# A helical minibinder against an ESAT-6-like protein

The target is an ESAT-6-like protein from Actinomycetaceae.

Target sequence: MSVFHVDSQQVALAATTADRSAASIRAEVAQMMSFLQGLEASWSGAAAQSFQSVLEQWRVTQAQVDESLSLISAHLQQASHTYAEAEQSATSLFG

Starting binder: MRELISRKAEQEALSSTLISLLREIADDGDGDGGDQARILISMLRRQVSRQRRSLAEVRDALRKIA

Modelled complex:
């Protein structure tokens, strides 16, 4: 076997890590947006207007990060199944 | 992973800009508005730190299978 330091459990853990990271990020963003809803009505001036513009860009970029993590998780889950099948085949040969 | 690293760099730059604007709002307002801006600065800094740690964990996990 050419992959001595990788097994399906390590790949599955990486998938879980990516998925958990995406979920944690999503929850933190939701908390911040809820807090902001209570604030925006009381802020005015040039700094507040600039903040709203930059915040919109930030939201888009954050969504792209979340999407990338989700794609990584999905790909790792598929790879985990492939490695698990290879491990089972090798175990059957010895067992 | 390269696309994720590039997106993260953009997000951190935008986060720094947001924090700078919040400091201006906090400095101009000594009342509830200023206190709320300081709370949001703390939330943004925590989010950046946690996201950086989470992405490092994903990167390390990917290195084990690459």

Every structure and binding effect described here is computed, and none has been measured.

## The second helix

The first variant combines L40V and I65V, and it outperforms the starting binder in silico. V40 stays against target F35 and L36 but no longer reaches F51, while V65 keeps target V11 and trades V6 for Q10. Elsewhere, binder E10 meets target T61, and the backbone of binder G33 gains a hydrogen bond to target W43. The smaller side chains may let the helices settle differently, though neither can be credited alone. This variant becomes the incumbent.

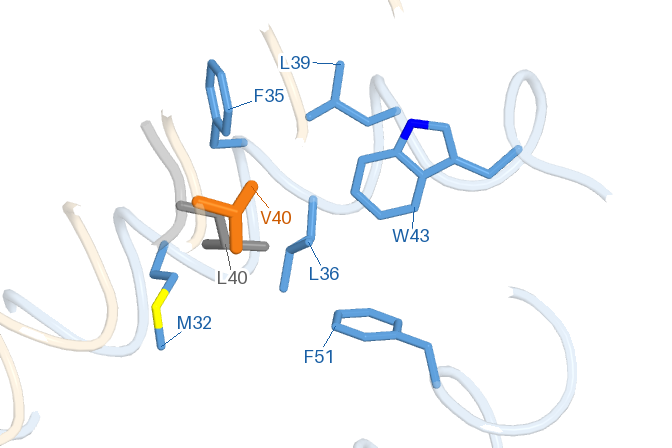
L40V near target F35, L36 and F51, with the old side chain in gray, the new one in orange and target residues in blue. Each close-up shows one of several predicted models, with close polar atoms joined by dashes; the discussion ignores those that don't recur across predictions.

Adding D32E, Q36G and S54H is expected to enhance affinity. H54 preserves the backbone hydrogen bond to target S21 and the packing on S21 and I25, and its ring extends to S24, a plausible source of the gain. G36 gives up the glutamine's packing on target L39, and position 32 has no stable partner before or after. All three substitutions carry forward.

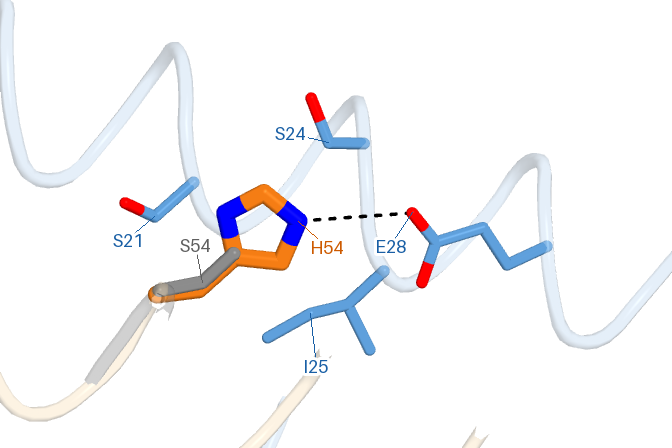
S54H beside target S21, S24 and I25.

## Around target W58 and W43

With L14S and S15I, the binder underperforms the incumbent in silico by a wide margin. Binder L14 lies across target Q57 and W58, whereas serine retains only W58. I15 packs on that tryptophan but cannot hydrogen-bond to it as S15 does. Swapping the polar and nonpolar side chains probably suits neither position.

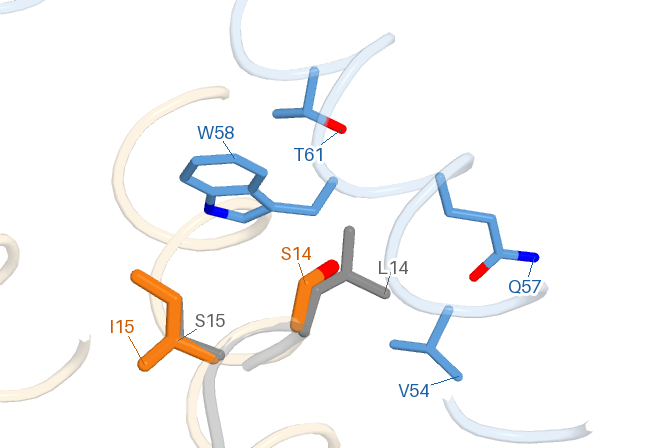
L14S and S15I beside target Q57 and W58.

The pairing of A37D and E57Q is expected to reduce affinity sharply. Binder A37 sits against target W43; aspartate only grazes it, and the G33 hydrogen bond to that residue disappears. Position 57 remains at the fringe of target T17 and S21, so a charge beside the tryptophan is the likelier culprit.

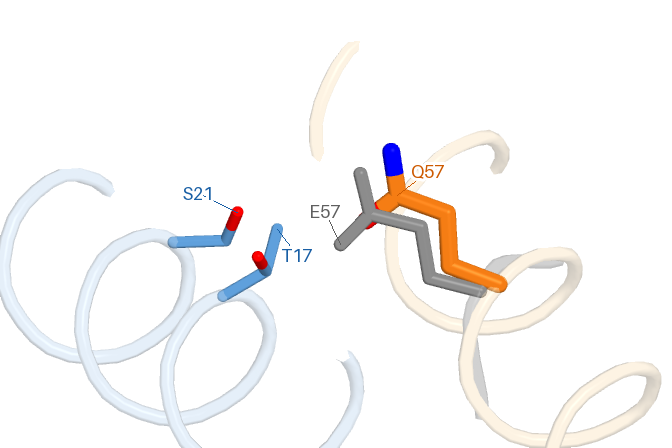
E57Q near target T17 and S21, with the old binder superimposed on the new pose.

G33M with A66V leaves predicted affinity essentially unchanged. M33 packs on target W43 in place of the glycine's backbone hydrogen bond, perhaps an even exchange, and position 66 stays off the interface. The incumbent stands.

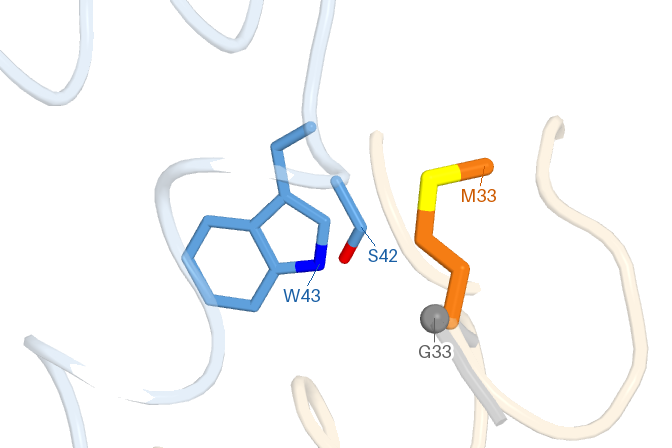
G33M next to target S42 and W43.

## Along the first helix

A variant carrying L4V, L22F and L62Y underperforms in silico. V4 holds target S68 and L69 but loses V65, and Y62 holds target I72 but loses L76. F22 adds target L36 to its contacts with W43 and F51, yet binder L18 comes off F51, and binder Q11 and Q51 lose their hydrogen bonds to target Q62. The leucines seem to fit better as a set.

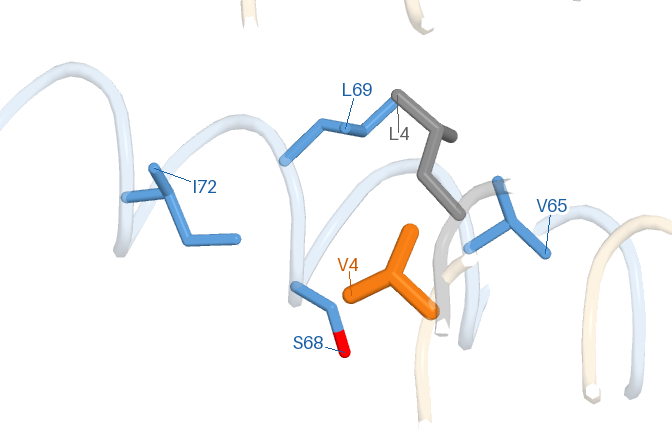
L4V beside target V65, S68 and L69.

L18H and R50K together are expected to reduce affinity greatly, and the complex cannot be modelled with confidence. In the incumbent, L18 nestles among target F51, V54, L55 and W58, and R50 forms a salt bridge with target E28. Lysine conserves the charge, so I suspect the polar histidine in a hydrophobic pocket, but there are no reliable new contacts to check.

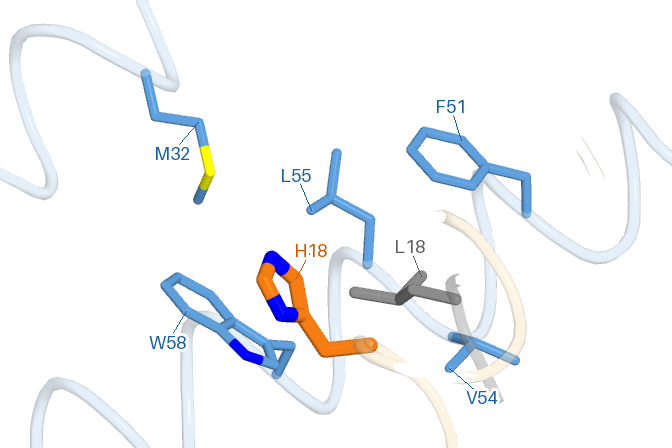
L18H among target F51, V54, L55 and W58, with the variant superimposed on the earlier design's pose.

Combining M1L, L21N and G33W underperforms heavily in silico. Binder L21 covers target S50, F51 and V54, which asparagine hardly reaches, and that lost hydrophobic packing is a likely cost. W33 stacks up against target W43 in place of the backbone hydrogen bond, while binder L22 loses W43. Position 1 goes from a marginal contact to none.

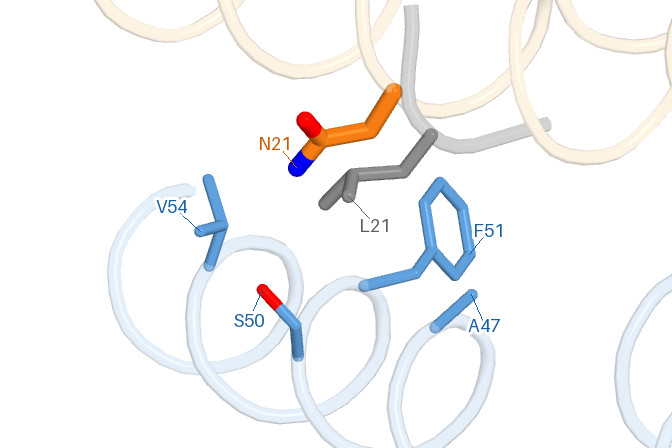
L21N facing target S50, F51 and V54.

Reduced affinity is expected from R7K, E24M and G36L. K7 still lies against target Q64 but lacks the arginine's hydrogen bond, and M24 finds no partner. L36 gains packing on target F35 and L39, yet binder I25 slips off target A48 and F51, and the G33 hydrogen bond goes. Bulk at position 36 may disturb its neighbours.

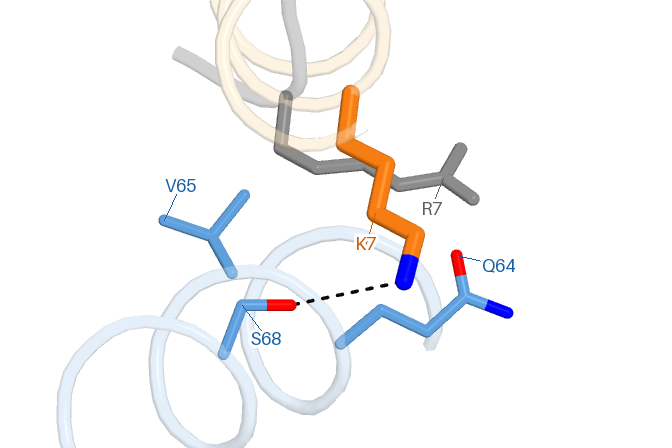
R7K beside target Q64, V65 and S68.

The variant with R7Q, L18M and A66Q outperforms the incumbent in silico. Q7 keeps its packing on target Q64 and hydrogen-bonds to S68 instead. M18 touches the same target residues as the leucine, F51, V54, L55 and W58, and its flexible, nonpolar chain may fit them more closely. Q66 makes no stable contact. Binder L14 also gains target V54, although binder Q51 loses its hydrogen bond to target Q62. The contacts single out no one cause, and all three substitutions enter the new incumbent.

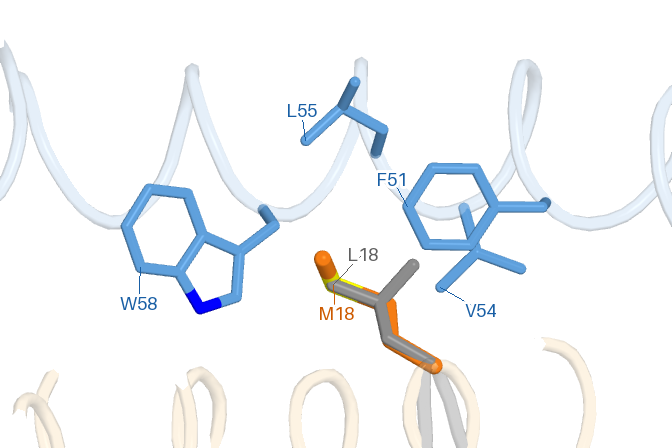
L18M among target F51, V54, L55 and W58.

## The aromatic patch and its rim

L22Y, A37I and L62Y are expected to reduce affinity substantially. The tyrosines keep the leucines' partners, target W43 and F51 for position 22 and I72 and L76 for position 62. I37, however, loses the alanine's contact with target W43, and the G33 hydrogen bond goes too. As with aspartate, there may be too little room at position 37.

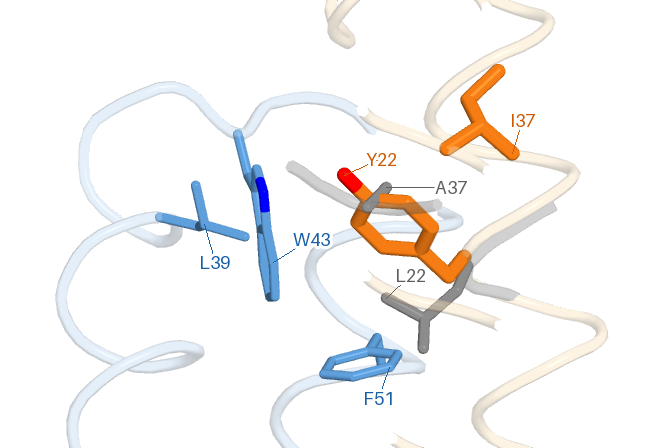
L22Y and A37I around target L39, W43 and F51.

A large shortfall in silico follows L14I, L22F and K64R. I14 keeps target Q57 and W58 but trades V54 for T61, and binder Q11 loses both its packing on target W58 and its hydrogen bond to Q62. F22 again reaches target L36, while position 64 remains peripheral. Leucine's shape may matter at 14, but the aromatic ring at 22 is equally suspect.

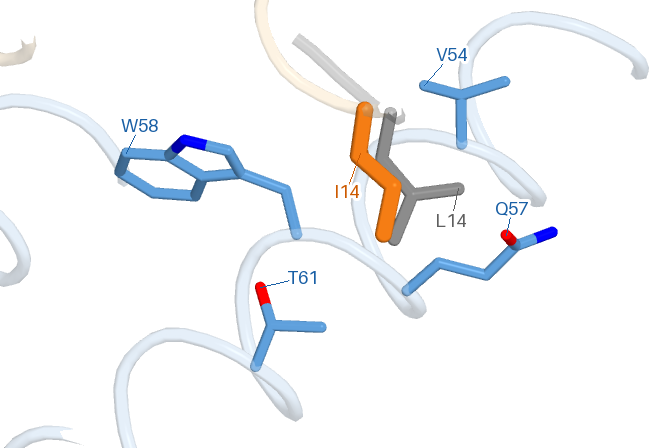
L14I beside target V54, Q57, W58 and T61.

With L21F, I25T and E57M, the design underperforms markedly in silico. F21 retains target A47 and F51 but loses S50 and V54. T25 keeps target W43 while letting go of A47 and A48. M57 now packs on target T17, which apparently cannot offset the thinner coverage of this largely nonpolar patch.

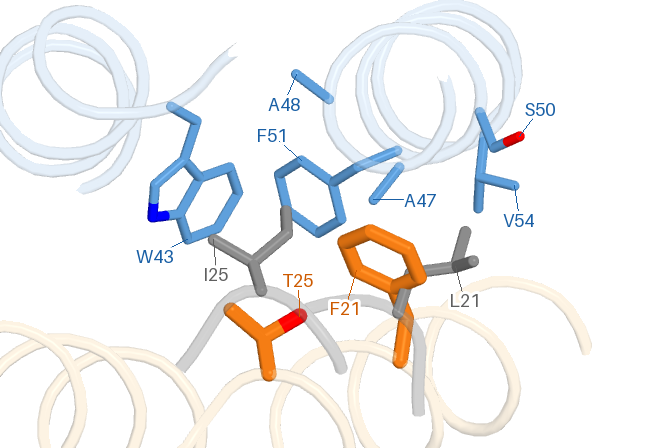
L21F and I25T facing target W43, A47, A48, S50, F51 and V54.

## The face opposite target M32 and L69

Q7V, V40L and L55V perform on a par with the incumbent in silico, and are not kept. V7 gives up the hydrogen bond to target S68 and packs on T61 and Q64. L40 adds target M32 to F35 and L36, while V55 loses target L69. Either these positions are tolerant or the gains and losses cancel.

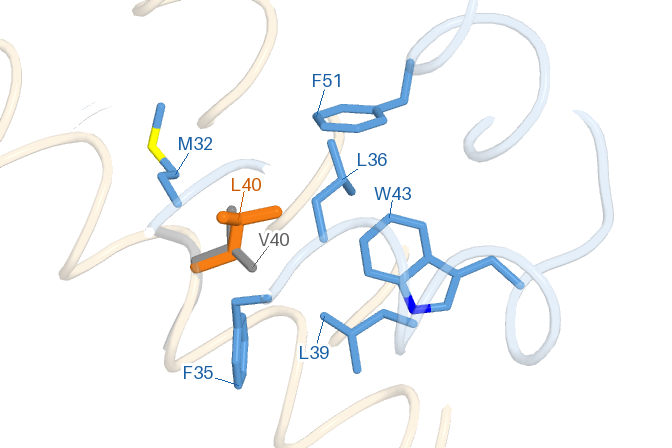
V40L near target M32, F35 and L36.

Little change in affinity is expected from M1R, M43K and L55H, so the incumbent remains. K43 keeps target F35 but loses Q31 and M32, H55 leaves target L69, and R1 only brushes the target. A new hydrogen bond from binder Q47 to target E28 may compensate. Position 55 has now twice lost its contact without an evident net cost.

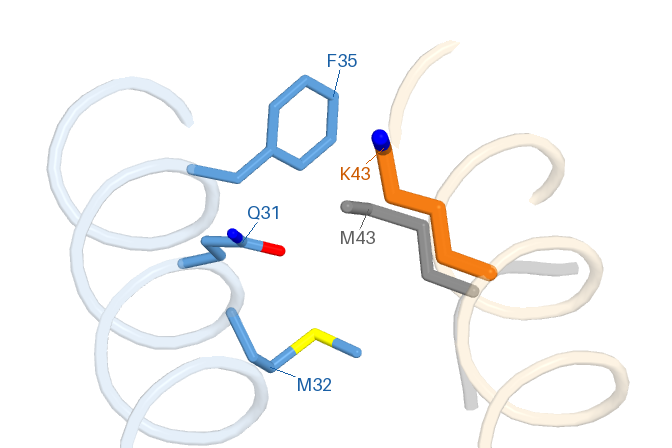
M43K beside target Q31, M32 and F35.

The combination of I25L, A37S and V58K is expected to reduce affinity considerably. L25 keeps the isoleucine's partners, target W43, A47 and A48. S37 only skims W43, and the G33 hydrogen bond is lost. K58 keeps target A18 and L69, trades T17 for I72 and hydrogen-bonds to S73, but it brings a charge into largely nonpolar surroundings. Positions 37 and 58 are both plausible causes.

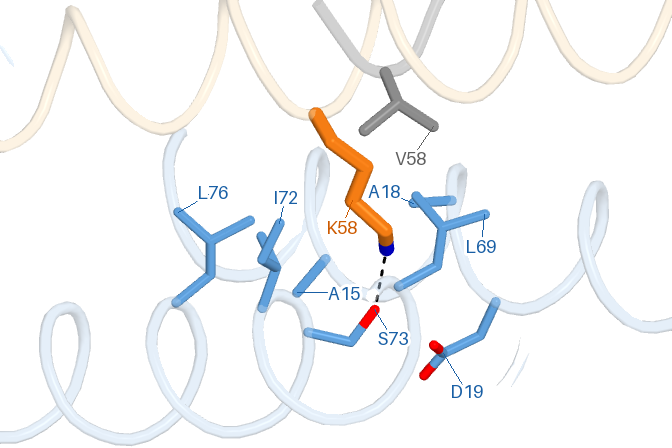
V58K among target A18, L69, I72 and S73.

## What the target asks of a binder

The best design carries R7Q, L18M, D32E, Q36G, L40V, S54H, I65V and A66Q. It far outperforms the starting binder in silico, with a confidently modelled interface.

Its sequence: MRELISQKAEQEALSSTMISLLREIADDGDGEGGDGARIVISMLRRQVSRQRRHLAEVRDALRKVQ

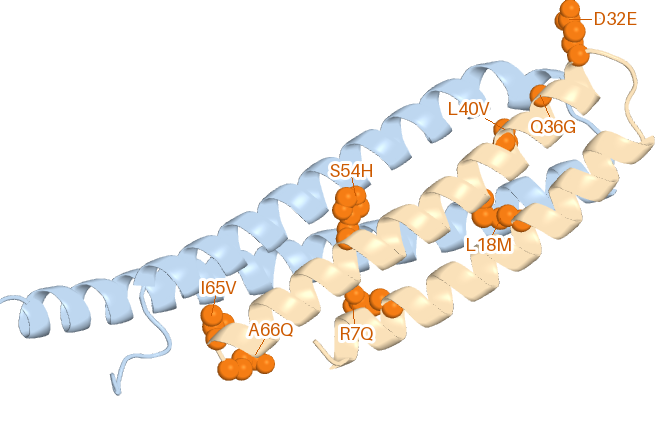
The whole final complex, with the target in pale blue, the binder in pale orange and side chains that differ from the start as orange spheres.

The predictions favor a nonaromatic, hydrophobic stripe along the binder's first helix, laid over target W43, A47, F51, V54 and W58: leucine at 14, 21 and 22, methionine or leucine at 18, and isoleucine at 25. Polar residues flank it, with binder Q7, Q11 and S15 hydrogen-bonding to target S68, Q62 and W58.

On the second helix they favor small residues at 36 and 37, particularly alanine at 37 against target W43, and valine or leucine at 40 against target F35 and L36. Binder H54 suits target S21, S24 and I25, while binder V58, L62 and V65 cover the nonpolar stretch around target A18, L69, I72, L76 and V11. Positions 43, 55 and 66 appear more forgiving.

Because substitutions always came in groups, each preference is an inference. The computed outcomes argue against polar residues at binder positions 14, 18, 21 and 25, aromatic rings at 21, 22 and 62, lysine at 58, and replacing A37. Even the isomer swaps at 14 and 25 occur only in variants that fare much worse in silico, so shape probably matters here as well as hydrophobicity.